Engineer: The target is a peptidyl-prolyl cis-trans isomerase from an Acidobacteriota bacterium, possibly one domain of it: MTALAQFGAADAAETLKTALADKDWAVRLAAARLSDKVEGAGGTRALAIRPAPGTPIVPYETPDLIAPSYSPHAFLETAKGTIEIELAVLDAPQTTQSFMALARKGFFNGLQFHRVVPNFVIQDGDPRGDGEGGPGYTIRDELNDLPYVRGTVGMALAGPDTGGSQFFITHSPQPHLDAKYTVFGRVVSGMDVVDRMQQWDVIQRVRIWDGKTMQ

The starting design is a 71-residue minibinder: RRRDHDSWYSDEERRDYDDAYDRLRRGLRPPPEGGDDDEEWRRNYEEHRRALKGKSRLERYRWFLEHARRR

Predicted starting complex, target first:
């Protein structure tokens, strides 16, 4: 049996702790599984880990957009209930189209609310689960004049024009976010569910009602 | 059937927002997340304000479609 490298052996406990915070979800998942096994508590860390996209972030390719004749709704299904969002397709056309496209292909299935800040926002849509992931492309900001009231859905950003798949929902009015983060929807039902979401709660599925069919 | 943007907000939601906005203006509410790059964010905000000023909702929609193609 090959002895561990002196650095490797000396850092075994440190390596595990560091791996739980790694940017790569696969590394975090492996570390979480190992930690769960060691603790012997029927651990659940591994259940909260979700994959990141395997592709580099690239600029968003503009899809063909169809001028909408209705306001589509998204239904975020969770174990705690369903959050129904009316999408602002006229005020954020590229952002809403990207969100619906991701939802329709199951991108959000199994993703977790990796960030929940009391009396501020709940945030999800990161396939990495650490705040760094996205769908492999970015969307240009669509800074409309929709205010951040309670239940407003906005695009999470790491700076101008860095929107991807991560989104947040406000618990309460947040006017300091106005015209800094694209507003692309509002909760029309299920604010009680939003209020109860906790870190690592899971989106089971996002369905889109487009005025004709549920997808 | 499209929803008119102006019908999104109840009187209660509007009042709650106005109260939060007034508290922010008076400094009674902590600033957001802190640590952003104000100059880059301000330029983005000002570019949008300038581009959208005076436009109807449909004209703003069309501008966003063109804006997405700029890069």
């Amino acid at each position: 049996m090959t002895a561990l490298a002196q650095f490797g052996a000396a850092d075994a406990a440190e390596t595990l702790k560091t791996a739980l915070a790694d940017k790569d979800w696969a590394v975090r998942l492996a570390a979480a599984r190992l930690s769960d096994k060691v603790e012997g508590a029927g651990g659940t860390r591994a259940l909260a880990i979700r994959p990141a996209p395997g592709t580099p972030i690239v600029p968003y390719e503009t899809p063909d957009l169809i001028a909408p004749s209705y306001s589509p709704h998204a239904f975020l299904e969770t174990a705690k209930g369903t959050i129904e969002i009316e999408l602002a397709v006229l005020d954020a056309p590229q952002t809403t189209q990207s969100f619906m496209a991701l939802a329709r292909k199951g991108f959000f299935n199994g993703l977790q609310f990796h960030r929940v800040v009391p009396n501020f926002v709940i945030q999800d849509g990161d396939p990495r689960g650490d705040g760094e992931g996205g769908p492999g492309y970015t969307i240009r900001d669509e800074l409309n004049d929709l205010p951040y009231v309670r239940g407003t859905v906005g695009m999470a950003l790491a700076g101008p024009d860095t929107g991807g798949s991560q989104f947040f929902i406000t618990h309460s009015p947040q006017p300091h976010l106005d015209a800094k983060y694209t507003v692309f929807g509002r909760v029309v039902s299920g604010m009680d569910v939003v209020d109860r979401m906790q870190q690592w709660d899971v989106i089971q599925r996002v369905r889109i009602w487009d005025g004709k069919t549920m997808q | 059937r499209r929803r008119d943007h102006d019908s999104w907000y109840s009187d209660e939601e509007r009042r709650d927002y106005d109260d939060a906005y007034d508290r922010l203006r008076r400094g009674l509410r902590p600033p957001p997340e802190g640590g952003d790059d104000d100059e880059e964010w301000r330029r983005n905000y000002e570019e949008h304000r300038r581009a959208l000023k005076g436009k109807s909702r449909l004209e703003r929609y069309r501008w966003f479609l063109e804006h997405a193609r700029r890069r």

Where does it sit?

Analyst: It spreads three helices and its loops over a broad surface. Helix 1 lies along the target's P147 to V149 and P173 to D178, and the following loop reaches the target's R115 and F120. Helix 2 covers the target's L157 to P160, while helix 3 meets its L90 to Q94 and R140 to D145. All structures and effects on binding here are computed, not measured.

Engineer: Each candidate is compared with the parent, the best design so far. What does E33Q+L52M do?

Analyst: It ranks far worse. In the parent, the binder's loop residue E33 forms a salt bridge with the target's R115 and rests against F120, while L52 in helix 2 only grazes the target's L143. Glutamine removes the charge but stays polar. The candidate has no reliable pose, so the cause remains open.

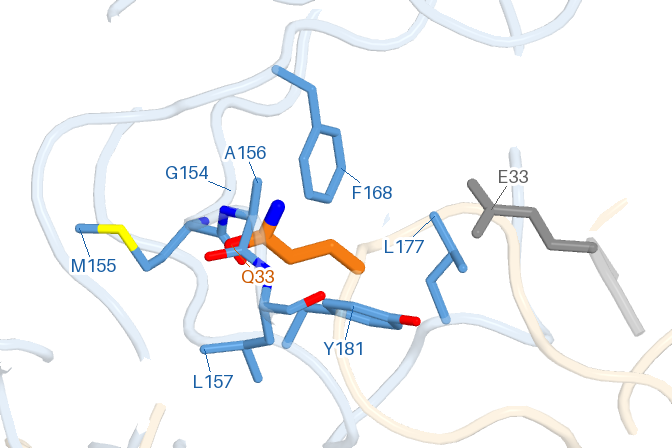
E33Q overlaid on the parent's pose near the target's F168, L177 and Y181, with the old side chain gray, the new one orange and target residues blue. Dashes in these pictures mark polar contacts in a single prediction; a bond that most other predictions lack is treated as absent in the text.

Engineer: And Y17F+Y21P+F64N?

Analyst: Binding is predicted to suffer badly, again without a dependable pose. The binder's Y17 loses the hydroxyl that bonds to the target's D178. Proline may distort helix 1 where Y21 meets the target's P175, and asparagine replaces a helix 3 ring lying on the target's P93. Any of these could contribute.

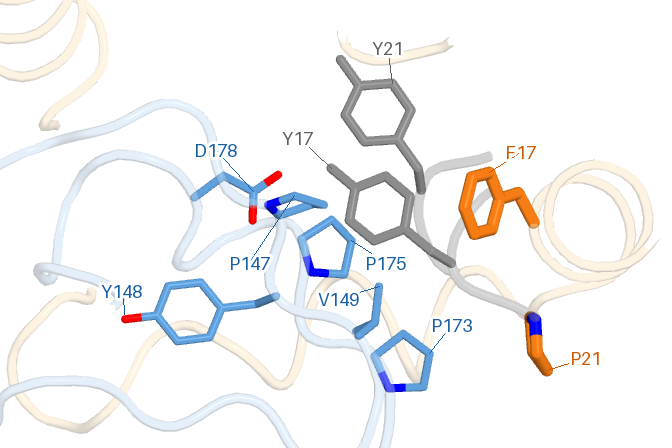
Y17F+Y21P overlaid on the parent's pose, with the target's P147, V149, P175 and D178.

Engineer: What about P32S+E33M+Y45W?

Analyst: That ranks better and becomes the parent. The binder's M33 gives up the salt bridge but nestles among the target's F120, V121, F168, L177 and Y181, a hydrophobic pocket that plausibly suits a flexible, nonpolar side chain. The target's R115 now takes a backbone hydrogen bond from S32, and the binder's P30 and P31 engage the target's H176. In helix 2, W45 touches the target's A179 as tyrosine did. The pocket is a likely explanation, though no change is isolated.

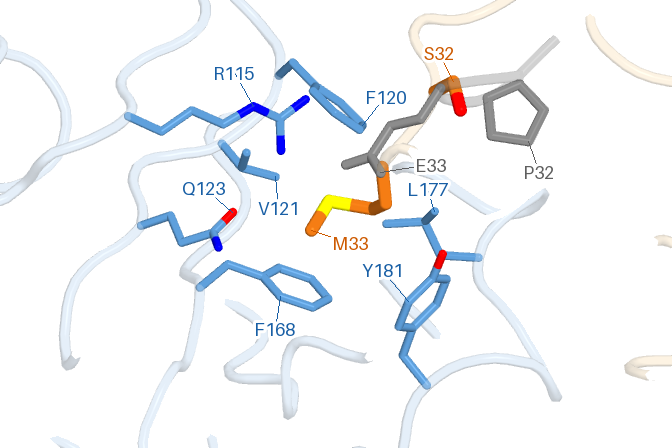
E33M and P32S by the target's R115, F120, F168 and Y181, with the old binder overlaid on the new pose.

Engineer: How does Y9V+F64K compare with that parent?

Analyst: It ranks worse. The binder's V9, in the opening loop, still meets the target's P147 and V149, with a smaller side chain. K64 keeps contact with the target's P93 and E142 and hydrogen-bonds to the backbone of D91 and L143. Those bonds may not repay the loss of two aromatic rings.

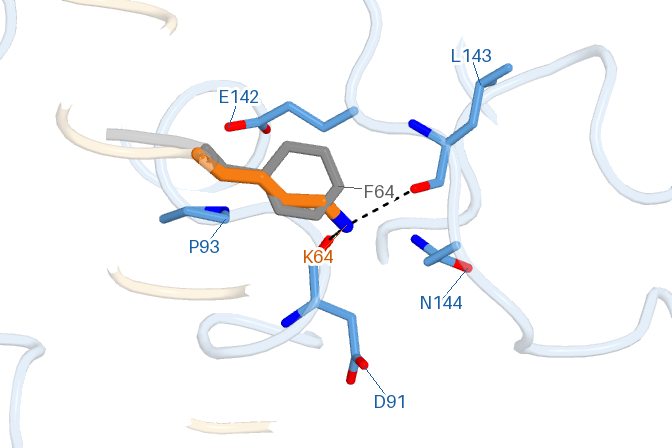
F64K by the target's D91, P93, E142 and L143, with the old binder overlaid on the new pose.

Engineer: What happens with D16L+Y17T+A68F?

Analyst: The ranking drops sharply. The binder's Y17 spans the target's P147, Y148, V149, P175 and D178, whereas threonine reaches only P147 and loses the hydrogen bond. L16 finds no lasting partner. In helix 3, F68 adds the target's I57, I139 and R140 to alanine's contact with Q94. I suspect the missing tyrosine, although the added bulk could also hurt.

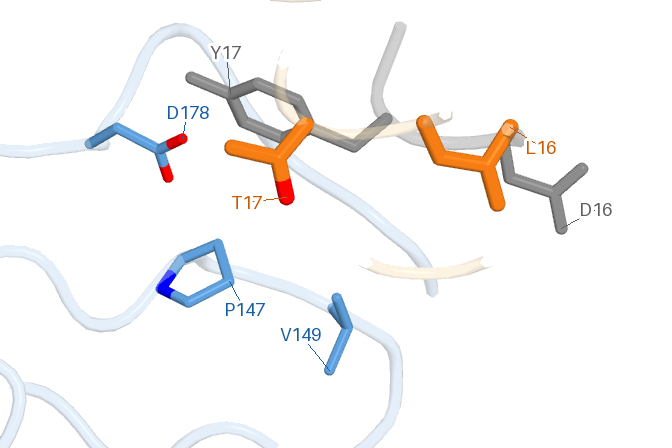
Y17T and D16L by the target's P147, V149 and D178, with the old binder overlaid on the new pose.

Engineer: And P31Q+F64K?

Analyst: This pair is predicted to impair binding. The binder's Q31 preserves proline's contacts with the target's F120 and H176 and adds a hydrogen bond to the P118 backbone. K64 behaves as before, and again the binder's H48 loses its bond to the target's L143 backbone. Two setbacks sharing F64K suggest that phenylalanine fits better, without proving it.

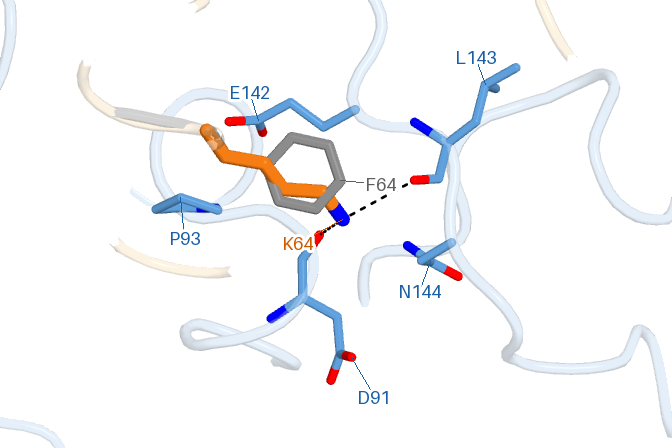
F64K beside the target's D91, P93, E142, L143 and N144.

Engineer: Where does L52F+R57N land?

Analyst: It ranks far below the parent. The binder's R57, in helix 3, lies against the target's L90 and pairs with D91, and asparagine is short and uncharged. Phenylalanine at 52 might also crowd the target's L143. With no trustworthy pose, both ideas are conjecture.

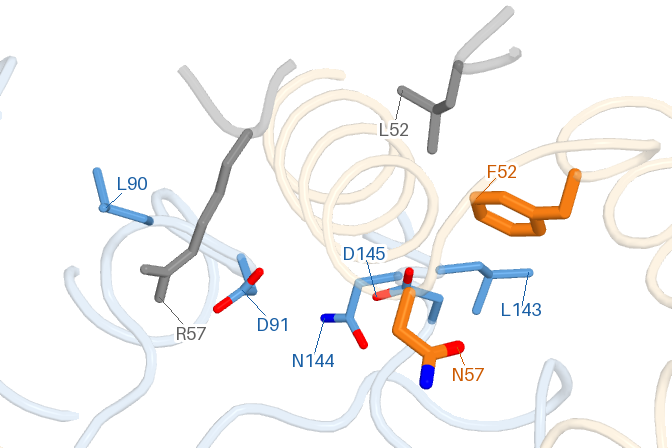
R57N and L52F overlaid on the parent's pose, near the target's L90, D91 and L143.

Engineer: What does D36E+H67Y do?

Analyst: It is predicted to improve binding, so both changes carry forward. In the parent's loop, D36 has no persistent contact, but the longer glutamate reaches the target's L177 and Y181. In helix 3, Y67 retains histidine's backbone bond to the target's R140 and adds hydrogen bonds to R140 and D161. Extra reach may help at both positions, even as the binder's H48 sheds some contacts.

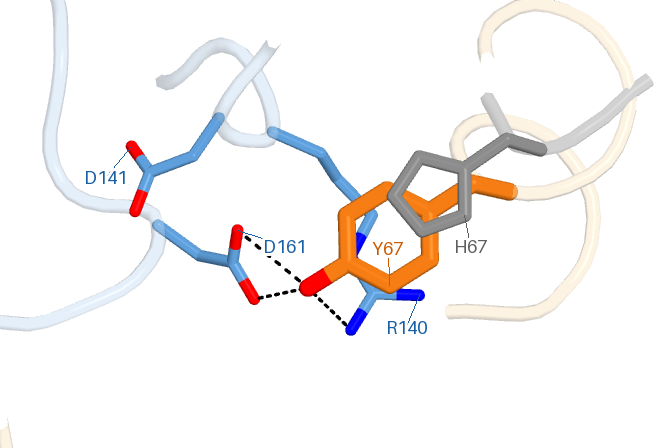
H67Y with the target's R140, D141 and D161.

Engineer: How about G35L+N44R+L58R?

Analyst: The candidate ranks worse. The binder's L35 keeps glycine's backbone bond to the target's Y181 and spreads over L157 to G159, but the binder's W41 loses L157 and A158, suggesting competition for space. In helix 2, R44 trades a hydrogen bond to the target's D141 for a salt bridge with D161, bringing positive charge close to the target's R140. Position 58 makes no stable contact either way.

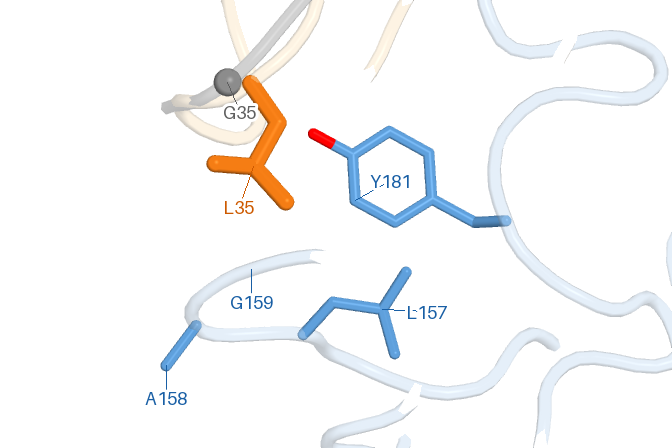
G35L beside the target's L157, A158, G159 and Y181.

Engineer: And R3S+M33V+E40A?

Analyst: Predicted binding weakens. The binder's V33 stays in the pocket but no longer touches the target's V121, so it may be too short to fill it. A40 still meets the target's P160 as glutamate did, and S3, near the binder's tip, merely brushes the target's L146.

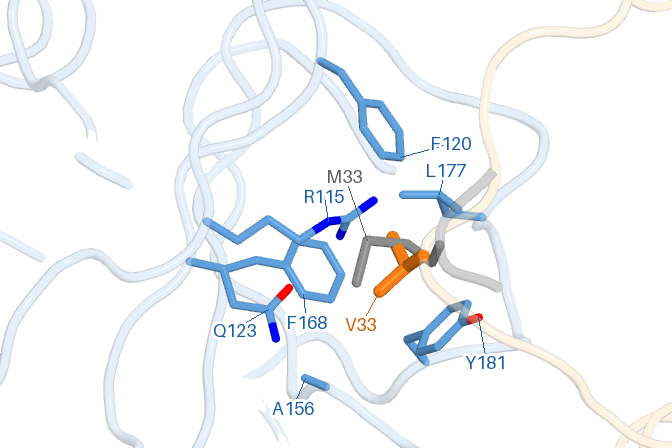
M33V among the target's F120, F168, L177 and Y181.

Engineer: What comes of Y17N+Y67W?

Analyst: It ranks worse than the parent. The binder's N17 bonds to the target's Y148 backbone and touches V149, but loses P147, P173, P175 and D178. W67 keeps its backbone bond to the target's R140 and gains one to D141, while giving up D161. Each tyrosine seems to offer a pairing of ring and hydroxyl that its replacement lacks.

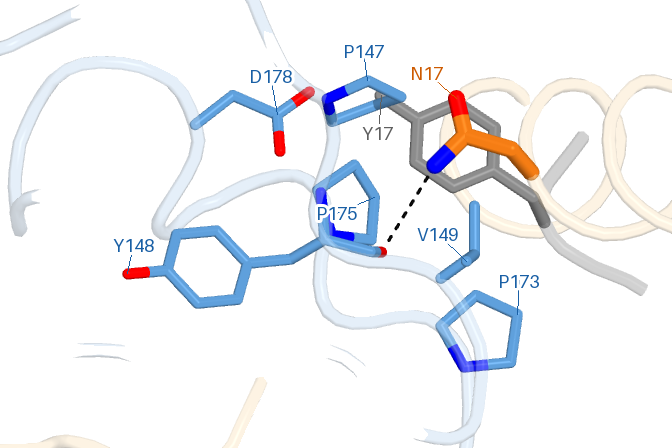
Y17N with the target's Y148, V149, P175 and D178.

Engineer: What about L65P+R70K?

Analyst: The predicted loss is large. The binder's L65 rests on the target's own L65 and P93, whereas proline touches Y60 instead. The binder's F64, Y67 and A68 each lose a contact too, consistent with proline distorting helix 3. Binder position 70 only skims the target's R140 with either side chain.

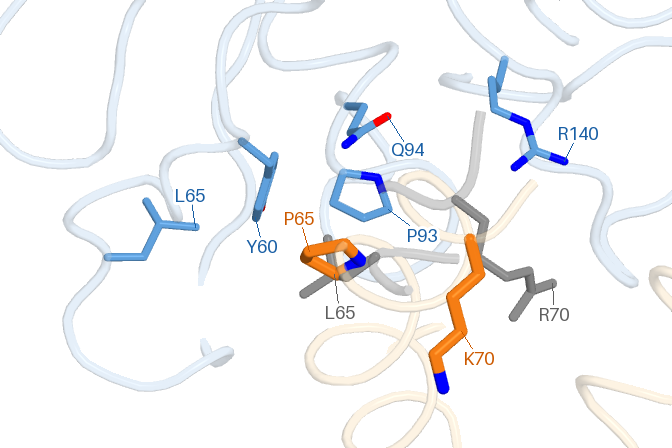
L65P and R70K with the target's Y60, L65, P93 and R140.

Engineer: And Y61F+R70K?

Analyst: The ranking is essentially unchanged, and the parent stays. The binder's F61 keeps tyrosine's contacts with the target's L90 and P93 and adds I66, so the hydroxyl appears dispensable on this nonpolar patch. R70K looks tolerated here, which points to proline as the previous candidate's problem.

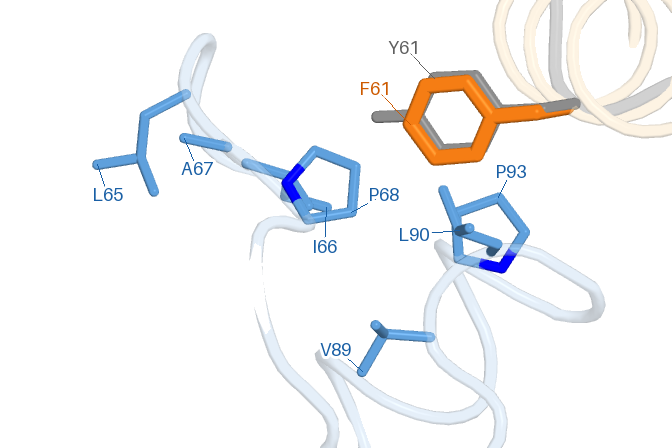
Y61F beside the target's I66, L90 and P93.

Engineer: How does E36L+L52Y fare?

Analyst: It is predicted to impair binding. The binder's L36 leaves the target's L177 and covers L157, G159, P160, K180 and Y181, while the binder's W41 loses L157 to G159. As with G35L, a loop leucine may be displacing the tryptophan. Y52 adds hydrogen bonds to the target's L143 and N144 backbone, without a net benefit for the pair.

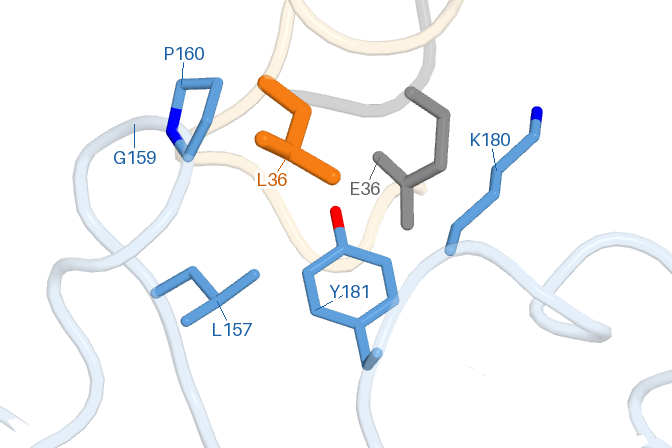
E36L by the target's L157, G159, P160 and Y181, with the old binder overlaid on the new pose.

Engineer: And Y9I+L52M?

Analyst: That ranks worse. The binder's I9 still touches the target's P147 and V149, and M52 grazes L143 as leucine did. Elsewhere, the binder's Y17 loses the target's P173, and R71 leaves R140. These shifts don't clearly explain the result, though both candidates with a smaller residue at 9 fall behind.

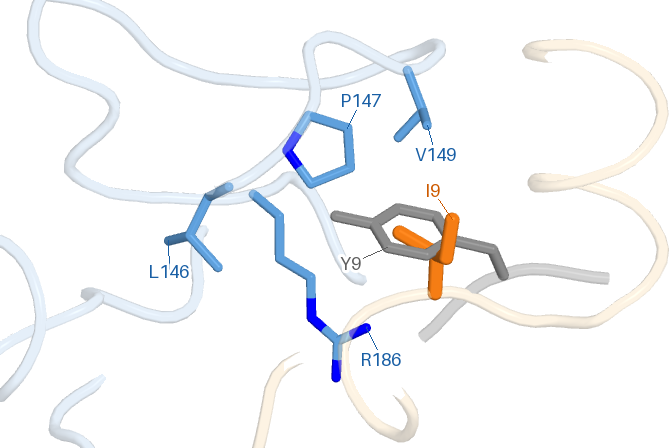
Y9I with the target's L146, P147, V149 and R186.

Engineer: Which design is best overall?

Analyst: The one carrying P32S+E33M+D36E+Y45W+H67Y, which ranks far better than the start and has a confidently predicted interface: RRRDHDSWYSDEERRDYDDAYDRLRRGLRPPSMGGEDDEEWRRNWEEHRRALKGKSRLERYRWFLEYARRR

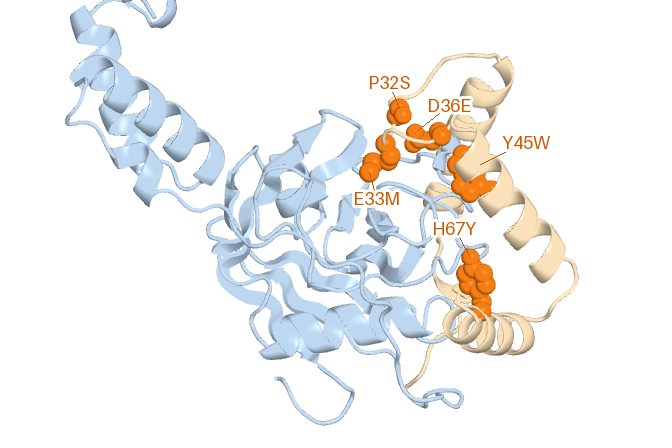
The whole final complex, with the target pale blue, the binder pale orange and side chains that differ from the start as orange spheres.

Engineer: So what does this target want from a binder?

Analyst: The predictions favor a long, nonpolar side chain at binder position 33, filling the pocket around the target's F120, V121 and F168. They favor tyrosine at 17, covering the target's prolines and bonding to D178, and at 67, bridging the target's R140 and D161. On the binder, aromatic rings at 9, 61 and 64, leucine at 65 and arginine at 57 facing the target's D91 look worth keeping. So does glutamate at 36, with room left for W41 on the target's L157 to P160.

They disfavor prolines within the contacting helices, smaller replacements for those tyrosines and leucines that crowd W41. Since the changes come in groups, these preferences are inferences, but extra contacts repeatedly fail to help when established ones are lost.